# Strand Pairing and Side-Chain Packing on a Gem-Associated Protein

This site poses a mixed chemical problem: a strand edge offers backbone hydrogen bonds, while the neighboring helices and loops set oily side chains among charged ones. The target is Gem-associated protein 7-like isoform X2 from Diaphorina citri, possibly a single domain of it, and the binder is a 92-residue minibinder.

Target sequence: MDVDRTSSRSDEEIAAEMREKFLKTMSSLSGQPCTINMFERTVVTAEFQGTNSDLTEFYVRNLKTPIGTFHEHALLRVDDIVDIEI

Starting binder: MSRKVKIILNPEEVEEEEDEEVIRVENENGEEIEVRLDDDVEWIIAIFPERFRDQYERFARRLARRFEVTEFNFRASDGKTYYVAIAFRRRR

This is the structural model for those sequences.
Amino acid sequence: MDVDRTSSRSDEEIAAEMREKFLKTMSSLSGQPCTINMFERTVVTAEFQGTNSDLTEFYVRNLKTPIGTFHEHALLRVDDIVDIEI
Amino acid sequence: MSRKVKIILNPEEVEEEEDEEVIRVENENGEEIEVRLDDDVEWIIAIFPERFRDQYERFARRLARRFEVTEFNFRASDGKTYYVAIAFRRRR
Repeated sequence: MDVDRTSSRSDEEIAAEMREKFLKTMSSLSGQPCTINMFERTVVTAEFQGTNSDLTEFYVRNLKTPIGTFHEHALLRVDDIVDIEI
Repeated sequence: MSRKVKIILNPEEVEEEEDEEVIRVENENGEEIEVRLDDDVEWIIAIFPERFRDQYERFARRLARRFEVTEFNFRASDGKTYYVAIAFRRRR
């Protein structure tokens, strides 16, 4: 009988499954142009690449700032981001 | 069809407006975001710190008016727990 295996799915196992689903969702957006609203009403544009599993950093490419600065690769701290529009 | 996605990070205040189609969200840095339920955004992804569970619940309830919402939480490797809503706009 497989009832014990079904009933043995813990909250931790369910949470891990959902985290993997979330990260796969993030990965599916990789390569899309995005607008990132940051601290101090700073708006930047970039190519979305992904996030780390701790949700502390977002990786982007071709970051362009309002003052004309360009970064081919950038890690943006989640604490500095208000939202991301893709 | 172009996809439009909005990812909202670390909100800590959620204010309901008289306009039922508007939610105001403020993060820990004091930045305010207006979230409209009647625009063309297809996906909304919102990530709330656990300590703002009540605000998360209010936000998710309002999203459910126009979006199909999948909710979960997870513990990051830094020990912090987050509530996540992944909302996809319903086709009526």

Every structure and binding outcome here is computed, and none is measured. Each variant is built on the running best and compared with it. Substitutions are always in the binder.

## The paired strand and the helix-facing sheet

Is the variant with K4->R and S77->P predicted to hold on to the target more tightly than the starting design?

Prediction: Seemingly yes. In binder strand 1, K4 only grazes target I86, whereas R4 forms a backbone hydrogen bond with it, and binder R3 now meets target E85. Loop residue 77 trades hydrogen bonding to target D54 for packing against it. Either substitution could be responsible, and both carry forward.

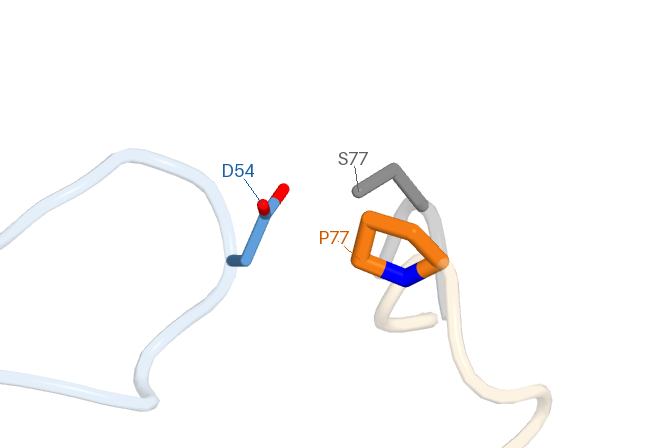
S77->P beside target D54, with the old side chain gray, the new one orange and the target blue. In every panel, a dashed line is a polar contact in that particular model; the text goes by what most predictions agree on, which may be fewer bonds.

Does the variant with I8->L and W43->N represent an improvement in predicted binding?

Prediction: No, a regression, so neither is kept. Binder position 8 skims target V82 and D83 either way. In strand 5, however, W43 covers target T25 and L29, while the smaller, polar asparagine finds no lasting partner, making it the likelier cause. Binder R3 and R4 also lose their new contacts.

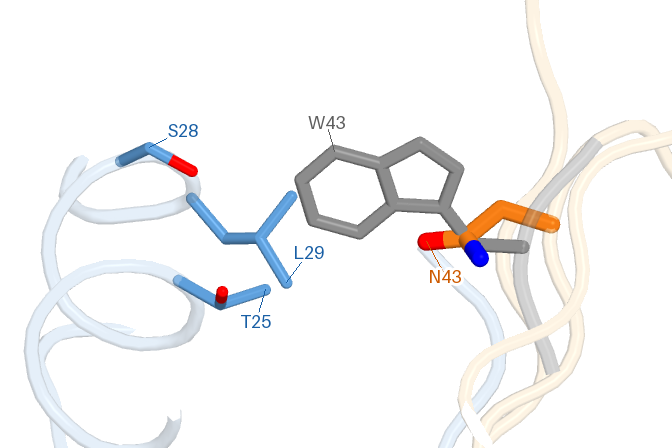
W43->N with target T25, S28 and L29.

Is the variant with V5->F and K6->M predicted to improve on the running best?

Prediction: No, a large step backward, and both are dropped. Binder V5 rests against target L29 and pairs with target I86, while binder K6 forms salt bridges to target D83 and E85. The variant cannot be placed reliably on the target. Added bulk, lost charge or both may upset the strand pairing.

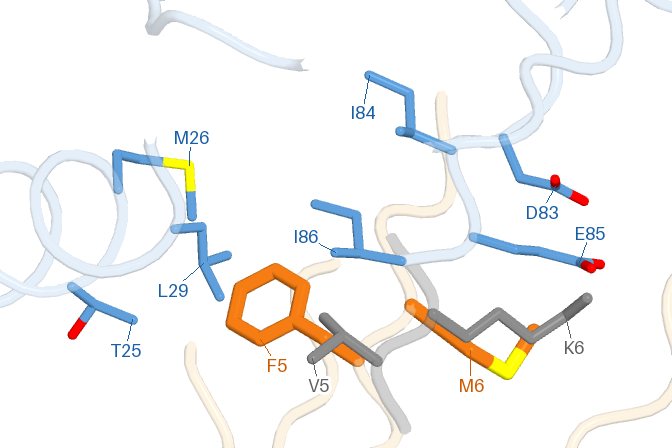
V5->F and K6->M with target residues including L29, D83, E85 and I86.

Claim: the L9->Y variant is a better predicted binder than the running best. Agree or disagree?

Prediction: Disagree; it is expected to bind far worse, and leucine stays. In strand 1, L9 nestles among target F58, V78 and I81 and pairs with the backbone of target V82. With tyrosine, no trustworthy complex emerges. This nonpolar pocket probably cannot accommodate a larger ring tipped with a hydroxyl.

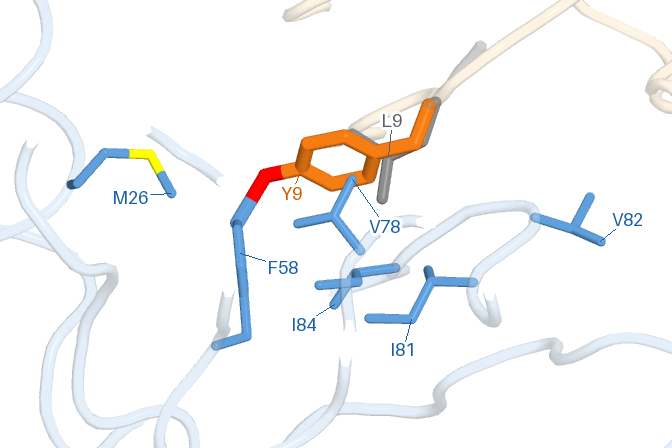
L9->Y with target residues including F58, V78, I81 and V82.

Does the I86->M variant hold the target more tightly in the model?

Prediction: Seemingly yes, and it becomes the running best. In binder strand 7, isoleucine only brushes target F22 and T25, but methionine settles against F22. Its longer, flexible chain plausibly reaches the helix where a branched one falls short. The gain comes even though binder I47 loses touch with target L55.

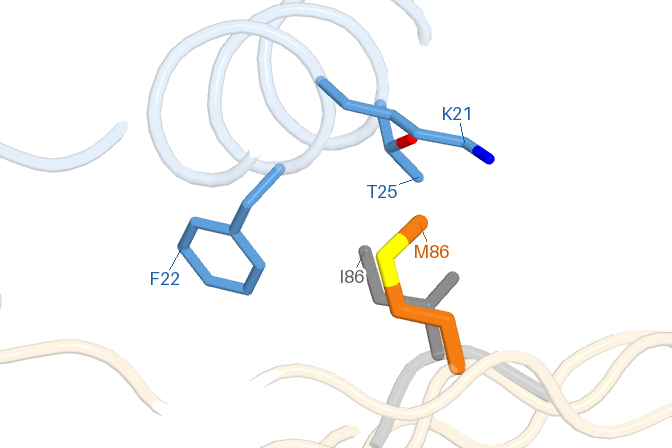
Binder I86->M with target K21, F22 and T25.

Does the variant with I7->Y and P77->S improve predicted binding?

Prediction: No, a severe regression, and neither carries forward. Binder I7 lies against target M26 and I84, and binder P77 against target D54; the variant has no dependable bound arrangement. Because the starting design tolerates serine at 77, suspicion falls on tyrosine, which may crowd the nonpolar space beside strand 1.

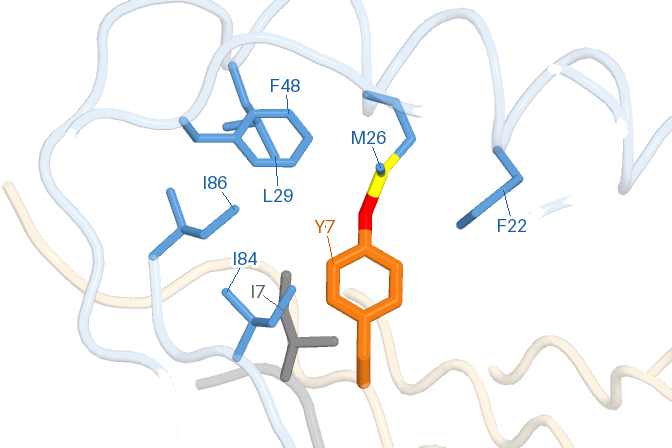
I7->Y with target residues including M26, L29, F48 and I84.

Would the variant with I47->F and F72->L be expected to improve on the running best?

Prediction: No, a step backward, so both are discarded. In strand 5, F47 keeps target F22 and adds L55. In strand 6, L72 keeps target M18 and adds F22. Binder F74 also gains target F22, but binder V84 loses it. Packing around that ring may be less snug, although the contacts give no clear explanation.

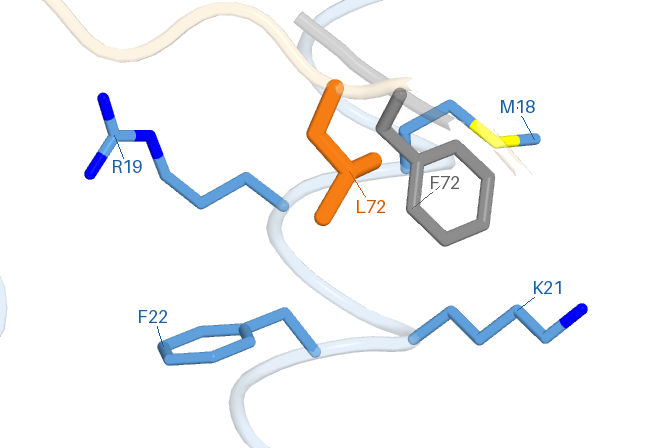
F72->L with target M18, R19, K21 and F22.

Claim: the variant with R3->H, F72->H and R75->I is a better predicted binder. Agree or disagree?

Prediction: Disagree; it is modelled as binding worse, and none is kept. Binder H3 adds a hydrogen bond to target E85, H72 touches target K21 as well as M18, and I75 meets target A15 where arginine skimmed target R19. These additions do not explain the decline. Histidine may be too polar for target M18, but its effect is not isolated.

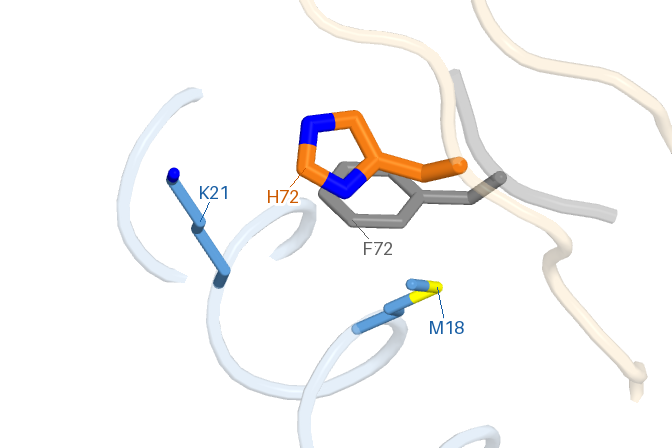
F72->H with target M18 and K21.

## The flanking loops and neighboring strands

Is the variant with N29->F and I47->F predicted to grip the target more tightly?

Prediction: Seemingly not; its modelled grip loosens greatly, and the running best stands. Loop residue 29 touches target F39 before and after. Binder F47 again adds target L55, and binder V84 again loses target F22, hinting that the larger ring disturbs its neighbors. F29 may contribute too. A new salt bridge from binder K80 to target D79 does not compensate.

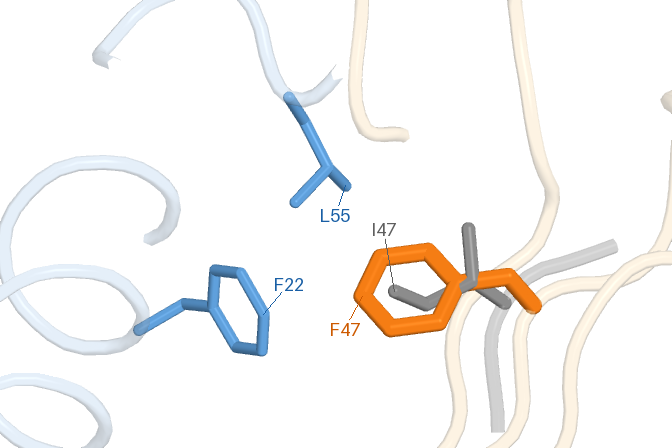
I47->F with target F22 and L55.

Does the variant with E31->P and N73->P represent an improvement in computed binding?

Prediction: Yes, an improvement, and both prolines carry forward. Loop residue 31 stays against target V82 but gives up its hydrogen bond to the backbone of target E40, which binder N29 now engages. Binder N10 gains a hydrogen bond to target V78. Position 73, in strand 6, makes no lasting contact either way. Either proline might help by restricting the backbone to a suitable shape.

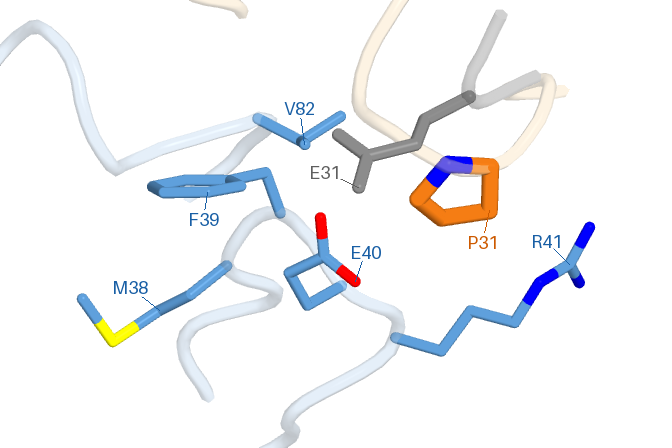
E31->P with target M38, F39, E40, R41 and V82.

Is the variant with E26->R, N29->R and V84->I predicted to surpass the running best?

Prediction: Yes, an improvement, and all three are kept. Binder R29 stays on target F39 and moves its hydrogen bond from the backbone of target E40 to that of D79. Binder I84, like valine, meets target F22, while position 26 in strand 3 remains without a steady partner. Binder P77 and D78 gain contacts with target S53 and D54, respectively. Added positive charge or fuller packing could help, but the effects cannot be separated.

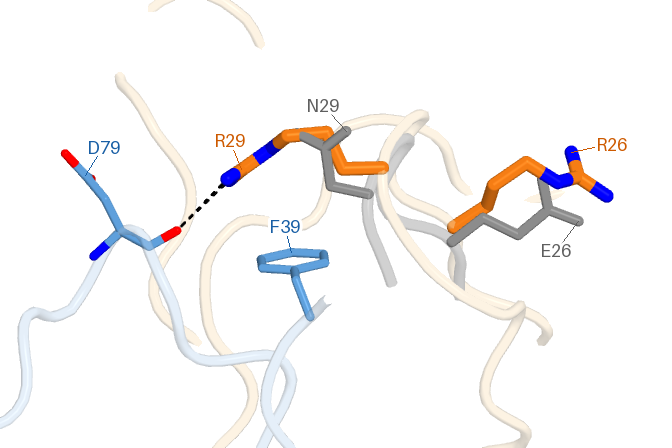
N29->R and E26->R, shown with target F39 and D79.

Claim: the variant with E15->L and F74->Y is predicted to bind better. Agree or disagree?

Prediction: Disagree; it is about equal, and neither is adopted. Loop position 15 has no stable target contact in either form. In strand 6, Y74 preserves packing with target R19, F22 and L55 and adds a hydrogen bond to the backbone of target S53. Lost hydrogen bonds at binder N10 may offset that addition.

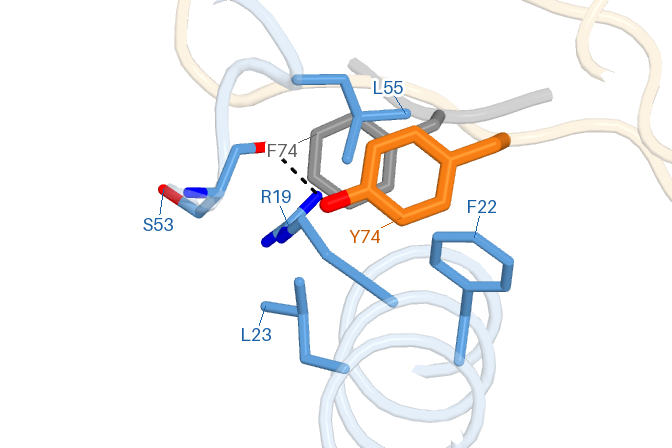
F74->Y with target R19, F22, L23, S53 and L55.

Is the variant with W43->F and P77->A expected to hold on more tightly?

Prediction: Seemingly not; its predicted grip stays similar, and the running best is unchanged. Binder F43 retains target T25 but loses L29, and binder A77 retains target D54 but loses S53. New contacts at binder R3 and R4 may compensate. Set beside the asparagine variant, this suggests that a smaller ring at 43 can still supply enough nonpolar surface.

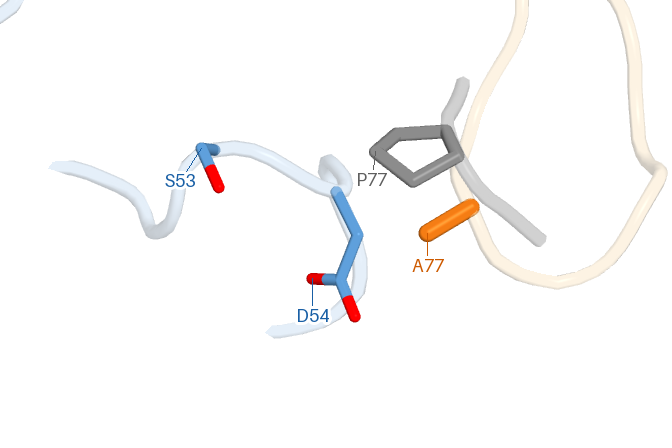
P77->A with target S53 and D54.

## The amino-terminal segment and strands 6 and 7

Does the variant with M1->F and F74->T improve predicted binding to the target?

Prediction: No, a large regression, and both are dropped. Binder position 1 has no steady partner before or after. F74 spans target R19, F22 and L55, whereas threonine merely grazes target D54. The binder shifts, and its I7 and L9 lose target M26 and I84, respectively. Removing the ring probably unseats the sheet, though a role for F1 is not excluded.

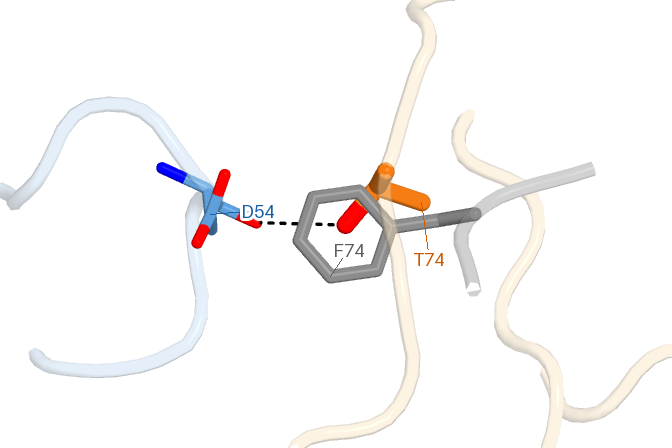
F74->T near target D54, with the old binder laid onto the new pose.

Is the variant with M1->Q and R4->Y predicted to be an advance on the running best?

Prediction: No, a long step backward, so neither is kept. Position 1 still makes no lasting contact. Binder Y4 forms a backbone hydrogen bond with target I86, which R4 by now only brushes. Yet the binder moves, separating its L9 from target I84 and its W43 from target L29. The lost packing may outweigh the new bond.

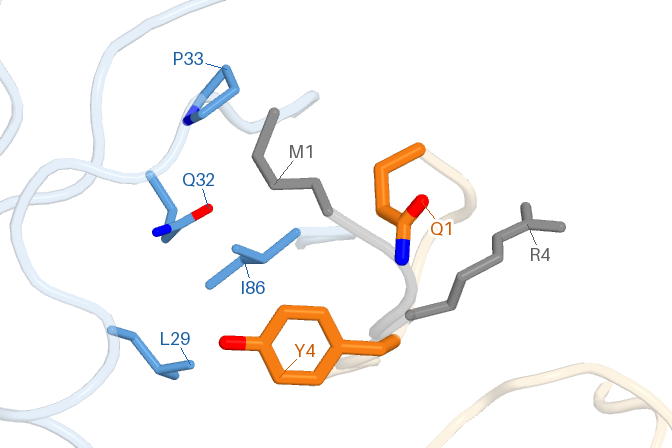
R4->Y and M1->Q with target L29, Q32, P33 and I86.

Claim: the K6->D variant is a better computed binder than the running best. Agree or disagree?

Prediction: Disagree; it is predicted to bind worse, and lysine stays. The salt bridges from strand 1 to target D83 and E85 disappear, leaving aspartate in only glancing contact with target I84 and E85. This lone substitution suggests that the acidic strand edge prefers a positive partner.

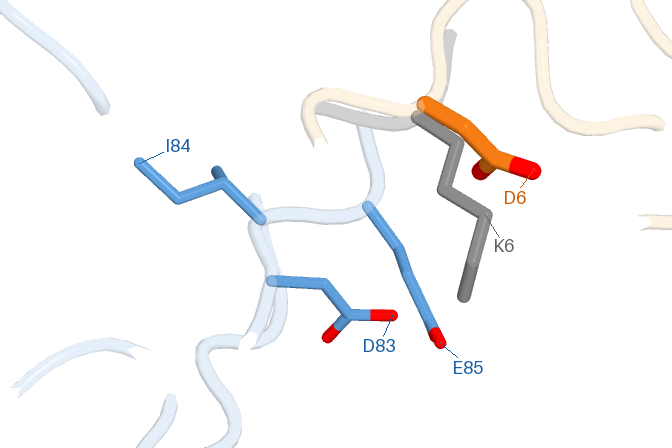
K6->D with target D83, I84 and E85.

Does the variant with A76->F and I84->W hold the target more tightly in the model?

Prediction: Seemingly not; its computed grip loosens sharply, and both are discarded. In strand 6, F76 reaches target R19 and L55 as well as alanine's partner, target D54. In strand 7, however, W84 loses isoleucine's contact with target F22 and finds no replacement. Either large ring could keep the sheet from seating closely.

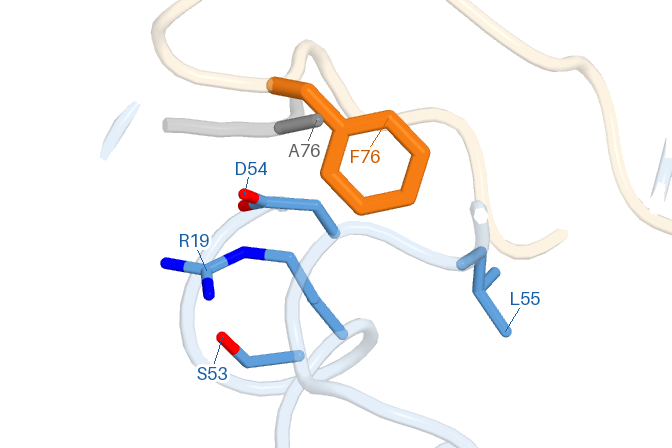
A76->F with target R19, S53, D54 and L55.

Does the A85->V variant represent an improvement in predicted binding?

Prediction: No; modelled binding is neither better nor worse, and alanine stays. Neither side chain steadily touches the target, probably because this strand 7 position faces away from it. Some contacts at binder L9 and N10 lapse without evident cost.

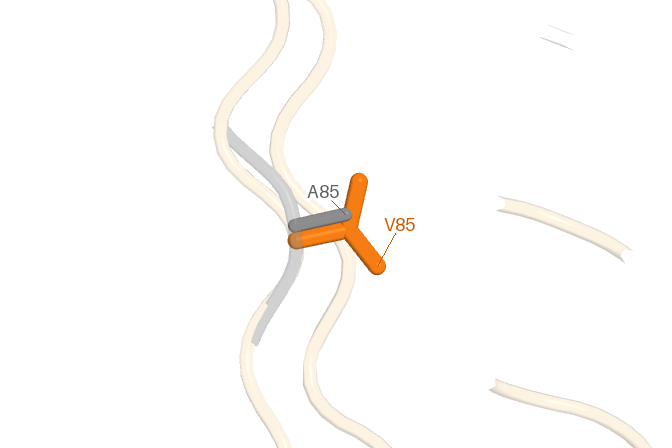
A85->V, with no target residue close enough to draw.

Would the variant with F72->I and D78->N be predicted to improve on the running best?

Prediction: No, roughly equal, so neither is adopted. Binder I72 covers target M18 and F22 as phenylalanine does. Loop residue N78 keeps the packing and backbone hydrogen bond to target D54 while removing a close pairing of negative charges. That repulsion may be minor, or the substitutions may offset each other.

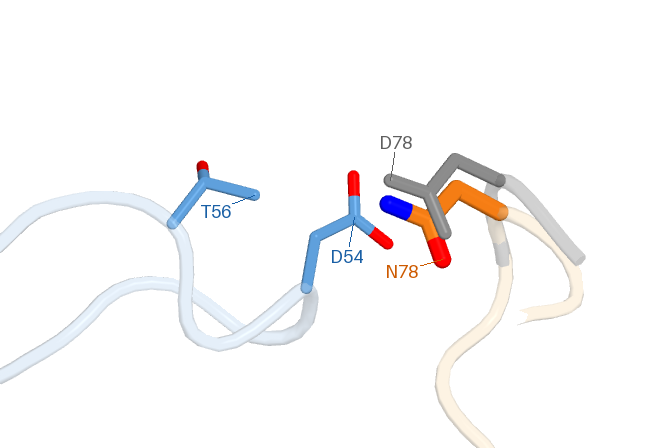
D78->N with target D54 and T56.

## The whole interface

The overall best design carries K4->R, E26->R, N29->R, E31->P, N73->P, S77->P, V84->I and I86->M. It is predicted to bind far better than the starting design, and its interface is modelled with confidence.

Final binder: MSRRVKIILNPEEVEEEEDEEVIRVRNERGPEIEVRLDDDVEWIIAIFPERFRDQYERFARRLARRFEVTEFPFRAPDGKTYYIAMAFRRRR

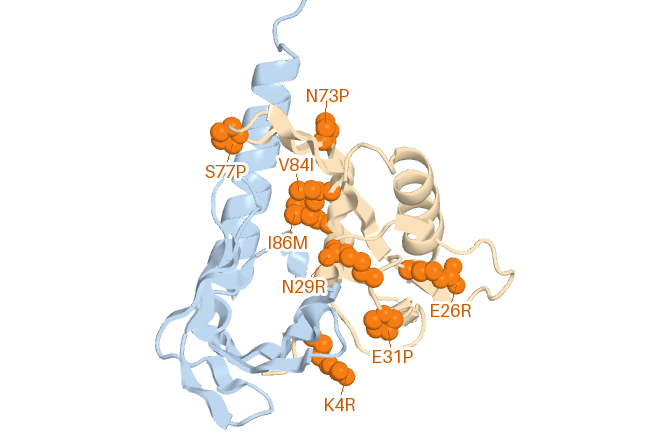
The final complex, with the target pale blue, the binder pale orange and side chains that differ from the start as orange spheres.

The predictions favor a binder whose first strand pairs with the target backbone from V82 to I86. Moderately sized aliphatic side chains suit binder positions 5, 7 and 9, and a positive charge at 6 complements target D83 and E85.

Against the target helix bearing F22, they favor a closely fitted nonpolar sheet. On the binder, that means isoleucine at 47 and 84, an aromatic ring at 43 and 74, phenylalanine or perhaps isoleucine at 72, and methionine at 86, the only gain traced to a single substitution. At the rim, binder R29 and P31 lie on target F39 and V82, and binder residues 76 to 78 cover target D54, although these loop changes are tested only in combination.

The predictions argue against tyrosine at binder position 9 and a negative charge at 6. Less directly, because the substitutions come in groups, they discourage aromatic bulk at 5, 7, 47, 76 and 84, and small polar residues at 43 and 74. Extra contacts appear to be a poor trade when they disturb the strand pairing or the packing around target F22.